# Side-chain replacements in a minibinder for an HK97 gp10 family phage protein

The target is an HK97 gp10 family phage protein from Magnetovibrio blakemorei.

Target sequence: MTMHLQEIKMPFLKNLNIAAEEAPNQQSPFDKAKSSLLSNLTHQLASAKAMVAGEAYFVTKMQTVEENGVNVRKPVKRPIRHWYWRDSTGAVRIAVRVSNKRIELAKGMTDIVVGNDKELPAVIKQVIDAVNAGELDKVIEDAVKARKTLKKAS

Starting binder sequence: MTVEQIYNELMAVLADPKYPKAKKDAEEAMEQYNHFAKEAAKGDPEALEELEELYDELDEMADYYEMLAQ

A model of the two together, with the target as the first chain:
Amino acid sequence: MTMHLQEIKMPFLKNLNIAAEEAPNQQSPFDKAKSSLLSNLTHQLASAKAMVAGEAYFVTKMQTVEENGVNVRKPVKRPIRHWYWRDSTGAVRIAVRVSNKRIELAKGMTDIVVGNDKELPAVIKQVIDAVNAGELDKVIEDAVKARKTLKKAS
Amino acid sequence: MTVEQIYNELMAVLADPKYPKAKKDAEEAMEQYNHFAKEAAKGDPEALEELEELYDELDEMADYYEMLAQ
Repeated sequence: MTMHLQEIKMPFLKNLNIAAEEAPNQQSPFDKAKSSLLSNLTHQLASAKAMVAGEAYFVTKMQTVEENGVNVRKPVKRPIRHWYWRDSTGAVRIAVRVSNKRIELAKGMTDIVVGNDKELPAVIKQVIDAVNAGELDKVIEDAVKARKTLKKAS
Repeated sequence: MTVEQIYNELMAVLADPKYPKAKKDAEEAMEQYNHFAKEAAKGDPEALEELEELYDELDEMADYYEMLAQ
């Protein structure tokens, strides 16, 4: 017997919104990109704070290494790629990256001029706040769409 | 860590069949990395930027899916 949902007598289910199966735990490309941006900004903030304190900053990653013919997973410390640098005037700049590409924070403008490196942590915190408030949502969405058009080898 | 080490770690985590889209995304990113590695060997300076971006993308994927697998 072929059954269609509307042909079934279901007094308890008939008023429910029933949909096809959806795979659990999937993030949209936007949600993944926003989460990654916030994670990277958190690392940039910690790195900036360490720099101001005169300290090195590392992240811990698990890496498989071979010891005596056996693969062993070990924590290793790695530096991060800084999103900040000194420009030609000696002022500190930072560029926000989505999908690891510099994004425009204003029309035609990718860089935040921080100036003194002691101000860098506060600037990064403001960027984090802006992301959480949704101020970068359109820029993130545009970056996600641009990523789908990755250039192939000619 | 080399991009190959990162990719191997990522693919080990993505062996779980509940991540088929992520596995496809990782494979595509690695294909693009290999493409731009050839272009960089020819002296294309724009290819070097693409390699850095793809390295970071694969590294971020590995971090994300390792976190989910724990």

All structures and binding effects described here are computed estimates that only experiments could confirm.

## Lys21Glu, Glu28Leu, Glu50Gln

The binder replacements Lys21Glu, Glu28Leu and Glu50Gln are predicted to stabilize the complex. The starting design has no reliable placement on the target, whereas this variant docks with Leu28, in helix 2, against target Lys151. Binder Gln50, in helix 3, only grazes target Lys101, and binder Glu21 has no lasting partner. Leucine may suit the hydrocarbon stem of the lysine, though its contribution is not isolated. This variant becomes the reference, the design on which further steps are built and judged.

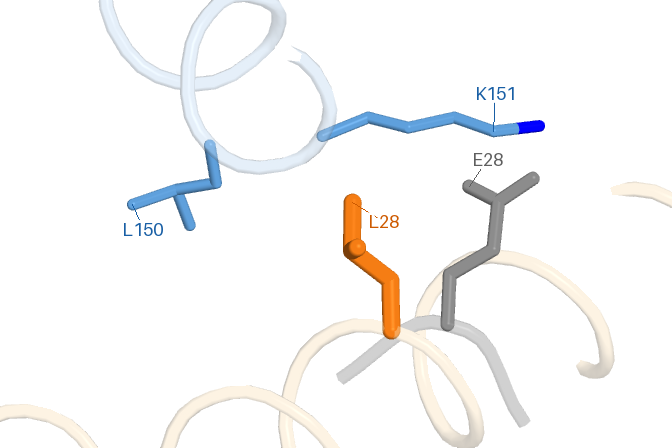
Glu28Leu near target Leu150 and Lys151, with the old side chain gray, the new one orange and target residues blue. Here and below, any dashes link polar atoms that lie close in one sampled model; only those that persist from model to model count as bonds in the text.

## Gln5Asn, Asp63Trp

With Gln5Asn and Asp63Trp, predicted binding is weaker. In the reference, Gln5 in binder helix 1 hydrogen-bonds to target Gln63, and Asp63 in helix 3 forms a salt bridge with target Lys61. The variant cannot be placed reliably, perhaps because asparagine has less reach and tryptophan has no charge. Neither replacement is kept.

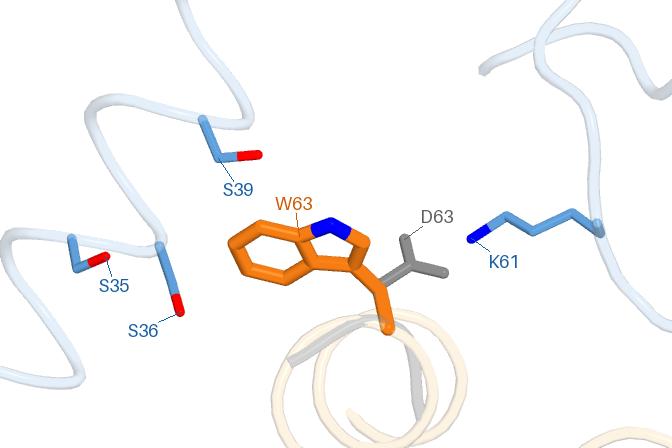
Asp63Trp overlaid on the reference pose, near target Ser35, Ser36, Ser39 and Lys61.

## Glu60Met, Asp63Ala, Tyr65Asp

Glu60Met, Asp63Ala and Tyr65Asp are together expected to hurt greatly. The original helix 3 residues respectively hydrogen-bond to target Asn40, pair with target Lys61 and hydrogen-bond to target Lys32. Methionine and alanine lack the carboxylates behind the Asn40 and Lys61 interactions, which may explain why no clear binding mode emerges. The reference stands.

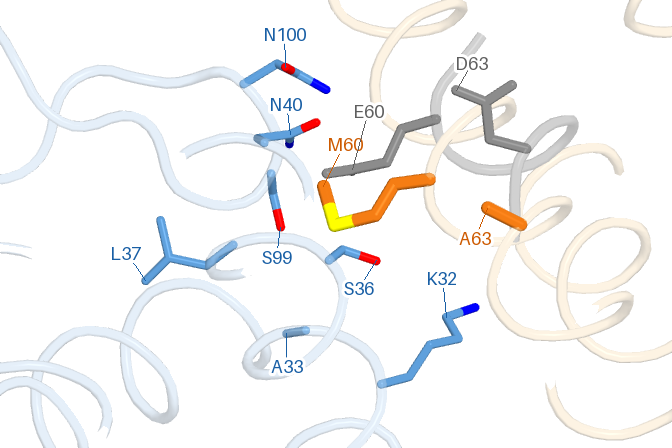
Glu60Met and Asp63Ala overlaid on the reference pose, near target Lys32, Ser36, Asn40 and Asn100.

## Leu28Ile, Glu52Ala, Glu57Met

This step combines Leu28Ile, Glu52Ala and Glu57Met and is predicted to destabilize the complex severely. Binder Glu52 and Glu57 form salt bridges with target Arg81 and Arg147 respectively, which neutral side chains cannot do. Isoleucine also changes the shape offered to target Lys151. Docking becomes uncertain, plausibly through the lost charge, and the replacements are dropped.

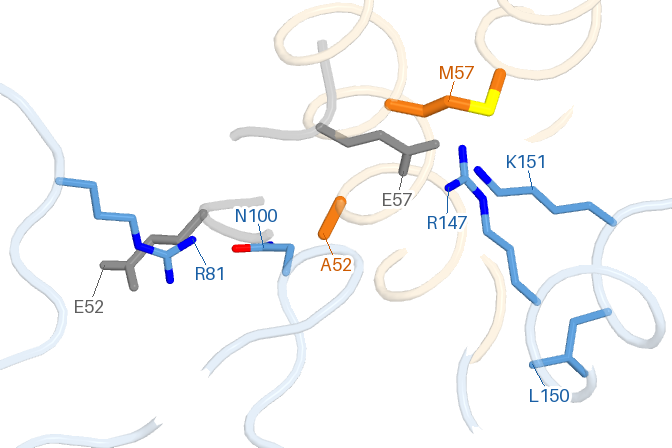
Glu57Met and Glu52Ala with target Arg81, Asn100 and Arg147.

## Met1Glu, Asp56His, Glu57Asn

Predicted binding is much weaker after Met1Glu, Asp56His and Glu57Asn. In the reference, the binder's N-terminal Met1 rests against target Gln63 and Arg78, its Asp56 engages target Arg81 and Asn100, and its Glu57 pairs with target Arg147. The variant has no dependable pose, suggesting that an acid at the terminus cannot make up for those removed from helix 3. The reference is unchanged.

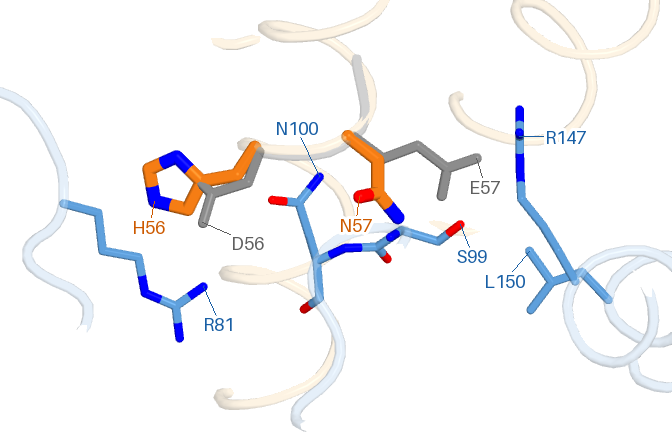
Asp56His and Glu57Asn overlaid on the reference pose, near target Arg81, Asn100 and Arg147.

## Leu28Phe, Glu57Ala, Tyr65Arg

The combination of Leu28Phe, Glu57Ala and Tyr65Arg is expected to hurt substantially. It enlarges the side chain against target Lys151, removes the acid paired with target Arg147, and puts a positive charge where tyrosine hydrogen-bonds to target Lys32. Crowding, lost attraction or repulsion could each account for the unresolved binding mode. None of these is carried forward.

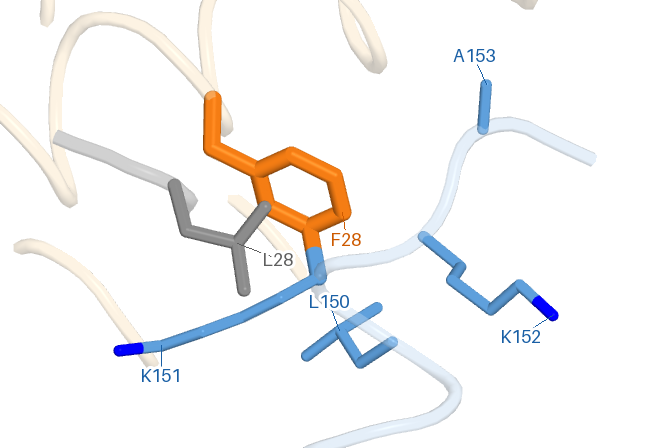
Leu28Phe beside target Leu150, Lys151, Lys152 and Ala153.

## Glu57Trp, Asp59Tyr, Tyr64His

Glu57Trp, Asp59Tyr and Tyr64His make predicted binding far weaker. Along helix 3 of the reference, Glu57 pairs with target Arg147, Asp59 bridges target Lys61 and Arg78, and Tyr64 lies against target Gln27 and Lys32, hydrogen-bonding to the glutamine. Aromatic rings are probably poor substitutes for acids at these basic sites. The variant finds no convincing placement and is set aside.

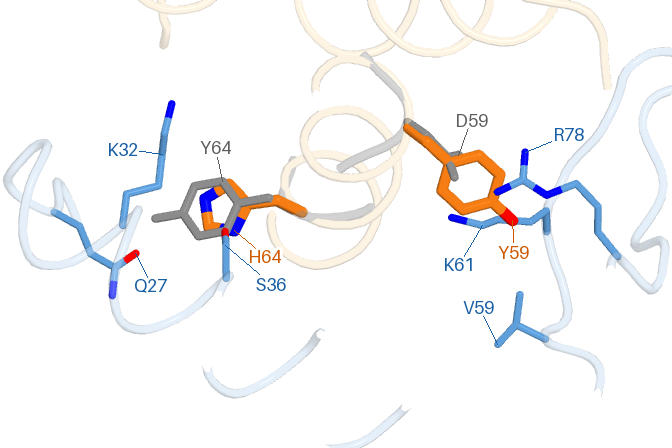
Tyr64His and Asp59Tyr overlaid on the reference pose, near target Gln27, Lys32, Lys61 and Arg78.

## His35Met, Gln50Glu, Glu60Asp

The combination of His35Met, Gln50Glu and Glu60Asp is expected to help. Restoring glutamate at binder position 50 turns a glancing contact with target Lys101 into a salt bridge. The shorter Asp60 keeps the contacts with target Ser36 and Asn40 and adds a hydrogen bond to target Asn100. Nearby, binder Glu57 now pairs with target Lys32, rests against Ser99 and hydrogen-bonds to Asn100.

Binder position 35 has no steady partner before or after, so a closer polar fit along helix 3 is the likelier explanation, although no replacement is tested alone. This variant becomes the reference.

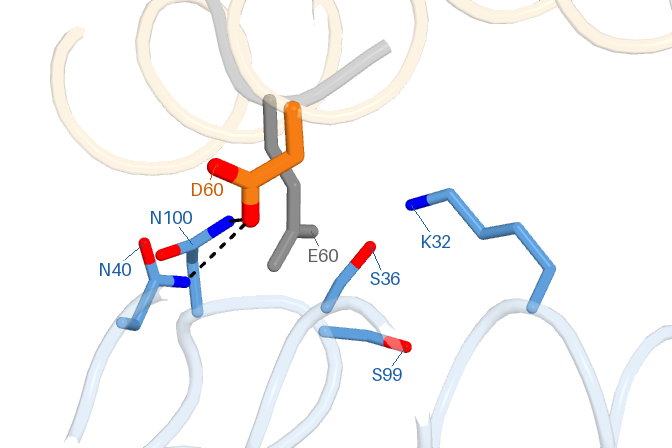
Glu60Asp among target Lys32, Ser36, Asn40, Ser99 and Asn100.

## Met1His, Glu50Lys, Asp59Glu

Met1His, Glu50Lys and Asp59Glu are predicted to destabilize the complex greatly. Lysine at binder position 50 would face a like charge in target Lys101. The other replacements alter the side chain lying against target Gln63 and Arg78 and lengthen the acid bridging target Lys61 and Arg78. Repulsion is one plausible cause of the uncertain docking. The reference is retained.

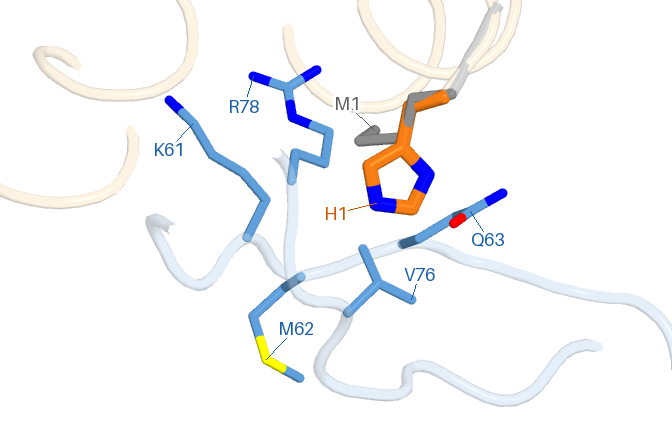
Met1His overlaid on the reference pose, near target Lys61, Gln63 and Arg78.

## Glu52Arg, Glu57Arg

With Glu52Arg and Glu57Arg, predicted binding is much weaker. These binder glutamates form salt bridges with target Arg81 and Lys32 respectively, so arginines probably turn attraction into repulsion. No trustworthy pose results, and both glutamates stay.

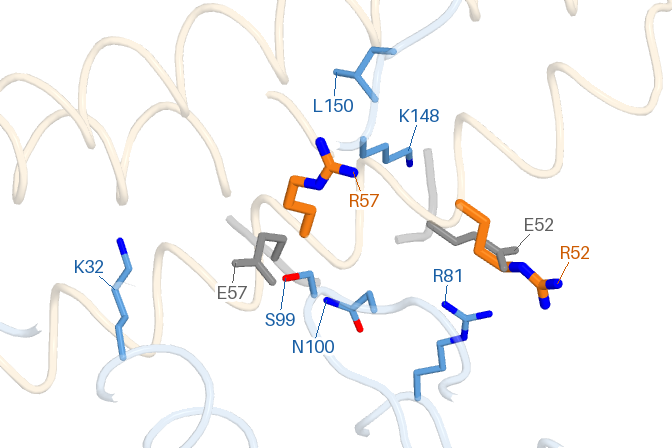
Glu57Arg and Glu52Arg with target Lys32, Arg81, Ser99 and Asn100.

## Ala47Asp, Asp56Glu, Asp63Tyr

This step introduces Ala47Asp, Asp56Glu and Asp63Tyr and is expected to hurt badly. Binder Ala47 has no regular partner, while binder Asp56 and Asp63 pair with target Arg81 and Lys61 respectively. Like tryptophan and alanine earlier, tyrosine removes the charge at position 63, and the longer acid at 56 may fit less well. The binding mode is left undefined, and the variant is dropped.

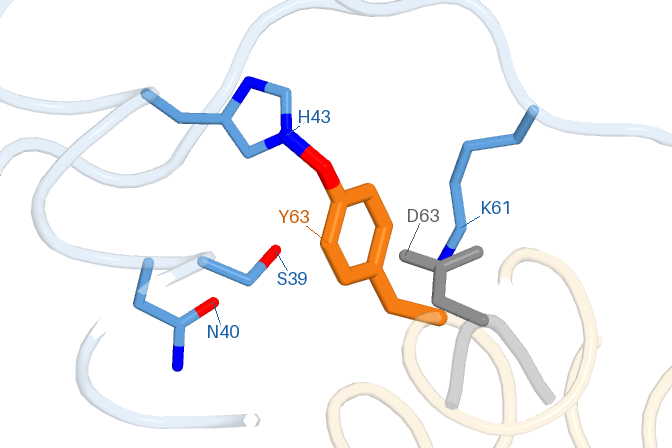
Asp63Tyr near target Ser39, Asn40, His43 and Lys61.

## Asp56Glu, Asp59Leu, Tyr64Phe

Predicted binding is far weaker with Asp56Glu, Asp59Leu and Tyr64Phe. Leucine cannot maintain the salt bridges to target Lys61 and Arg78, and the acid facing target Arg81 is again lengthened. Phenylalanine removes the hydroxyl from the ring lying against target Gln27, Lys32 and Ser35. Any of these might underlie the loss of a reliable pose. The reference stands.

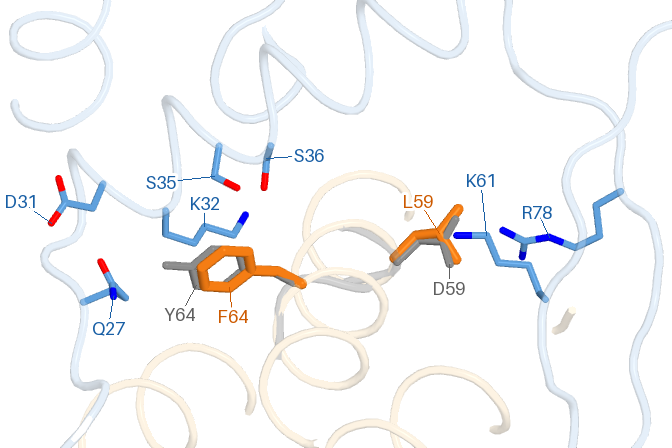
Tyr64Phe and Asp59Leu overlaid on the reference pose, near target Gln27, Lys32, Lys61 and Arg78.

## Leu48Ile, Met67Lys

Leu48Ile and Met67Lys are predicted to stabilize the complex greatly. Both lie in binder helix 3, and their own contacts do not explain the gain: Met67 only brushes target Ser35, while Leu48, Ile48 and Lys67 have no persistent target partner.

The binder does shift position. In its helix 2, Glu21 now lies against target Pro29, and both Glu21 and Asp25 form salt bridges with target Lys148. Binder Met1 and Tyr55 lose their contacts with target Arg78. The benefit may therefore be indirect, through closer engagement of helix 2. Both replacements enter the reference.

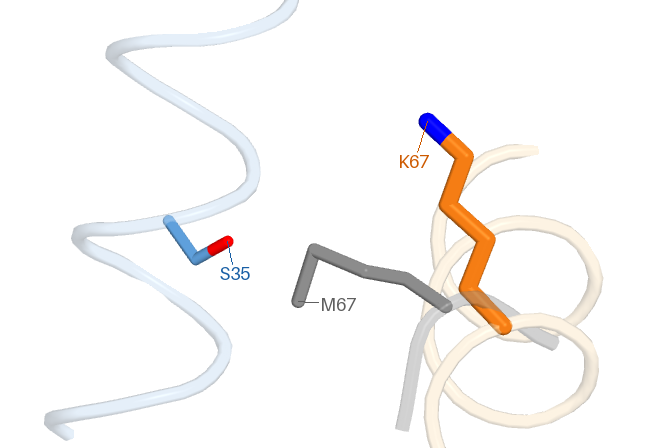
Met67Lys beside target Ser35.

## Met35Tyr, Asp59Tyr, Asp60Tyr

Together, Met35Tyr, Asp59Tyr and Asp60Tyr are expected to hurt severely. Binder Met35 now sits against target Leu150 and Lys152 in the reference. Of the aspartates, Asp59 pairs with target Lys61 and Arg78, and Asp60 hydrogen-bonds to target Asn40 and Asn100. Bulky neutral rings probably disrupt this polar network. The variant cannot be docked with confidence and is not kept.

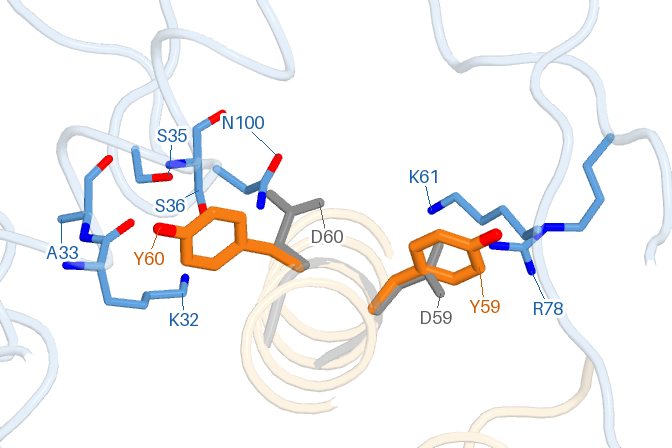
Asp60Tyr and Asp59Tyr overlaid on the reference pose, near target Ser36, Lys61, Arg78 and Asn100.

## Glu21Met, Glu31Asp

After Glu21Met and Glu31Asp, predicted binding is much weaker. Binder Met21 loses the glutamate's contacts with target Pro29 and Lys148, and the shorter Asp31 scarcely reaches target Leu150. As the binder shifts, its Asp25 and Leu28 leave target Lys148 and its Gln32 leaves target Leu150. A new salt bridge from binder Glu49 to target Arg81 apparently cannot offset this loosening of helix 2. The reference is retained.

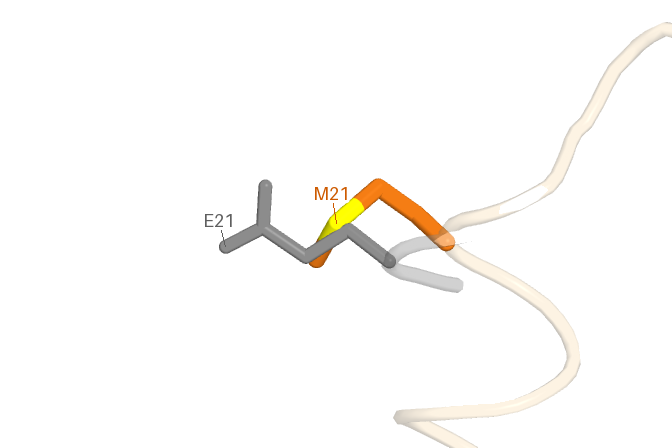
Glu21Met with the old binder overlaid on the new pose and no target residue near enough to draw.

## Glu31Asp, Glu53Asp, Glu57Gln

Glu31Asp, Glu53Asp and Glu57Gln are predicted to destabilize the complex substantially. Binder position 31 loses target Leu150, and position 53 keeps target Arg97 but trades Lys101 for Arg81. Neutral Gln57 gives up the salt bridge to target Lys32 and only skims Asn100 and Arg147.

In the shifted pose, binder Met1, Glu9 and Asp25 gain contacts with target Lys61, Gln63 and Lys151 respectively, but the helix 2 salt bridges to target Lys148 disappear. Reach as well as charge seems to matter, and the reference is unchanged.

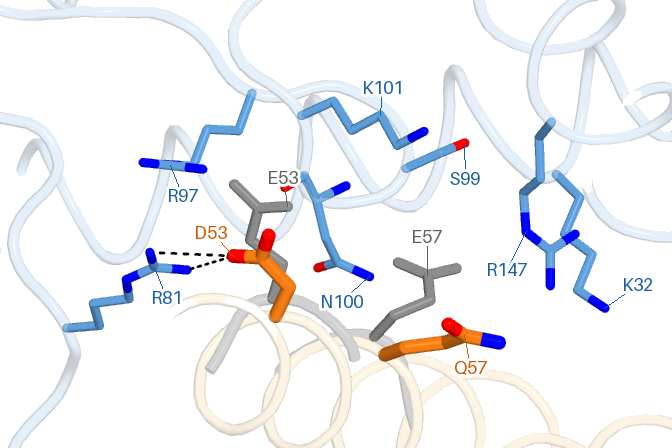
Glu53Asp and Glu57Gln among target Lys32, Arg81, Arg97, Asn100 and Lys101.

## Pro17Ser, Glu31Ser, Asp59Glu

This step makes Pro17Ser, Glu31Ser and Asp59Glu, and predicted binding is far weaker. Binder position 17, in a loop, has no steady partner either way. Ser31 loses target Leu150, and Glu59 pairs with target Arg78 but no longer Lys61. Binder Lys18 gains contact with target Ala23, while binder Glu21, Met35 and Asp63 lose their packing against target Pro29, Leu150 and Lys61 respectively. Serine may be too short and glutamate too long for these sites. None of the replacements is kept.

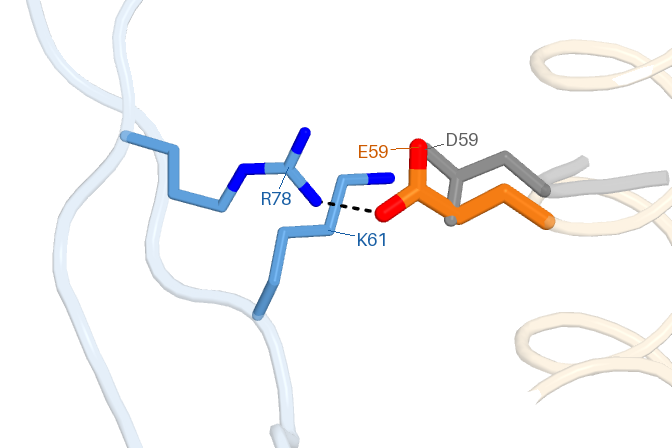
Asp59Glu with target Lys61 and Arg78.

## Lys21Glu, Glu28Leu, His35Met, Leu48Ile, Glu60Asp and Met67Lys together

The best design overall carries these replacements. Its predicted binding is far stronger than that of the starting design, and its interface is modelled with confidence.

Final binder sequence: MTVEQIYNELMAVLADPKYPEAKKDAELAMEQYNMFAKEAAKGDPEAIEELEELYDELDDMADYYEKLAQ

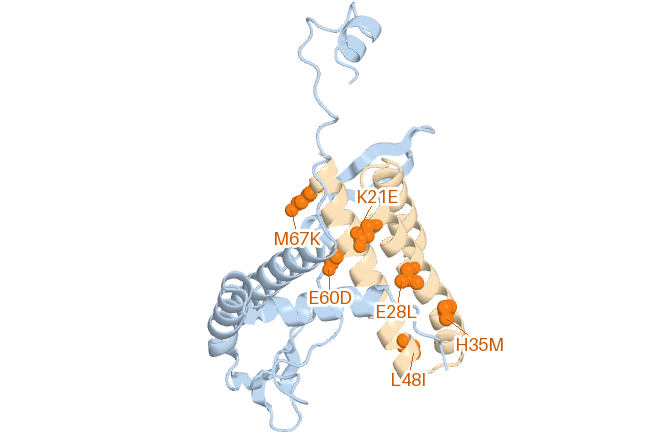
The whole final complex, with the target pale blue, the binder pale orange and side chains that differ from the start as orange spheres.

## What the predictions favor

The predictions favor an acidic helix 3 facing the target's lysines and arginines. Binder Glu49, Glu50 and Glu53 cover target Arg97 and Lys101, while Glu52 and Asp56 meet target Arg81. Binder Glu57 pairs with target Lys32, Asp59 with target Lys61 and Arg78, and Asp63 with target Lys61. A short acid at binder position 60 suits target Asn40 and Asn100, and binder Tyr64 offers a ring and a hydrogen bond near target Lys32 and Gln27.

On helix 2, they favor acids at positions 21 and 25 for target Lys148, and side chains with enough length and hydrocarbon surface to cover target Leu150, as Leu28, Glu31, Gln32 and Met35 do.

They disfavor neutralizing or reversing the helix 3 acids, exchanging them for aromatic rings, lengthening Asp56 or Asp59, and shortening Glu31 or Glu53. Because every step combines replacements, these preferences for individual positions remain inferences.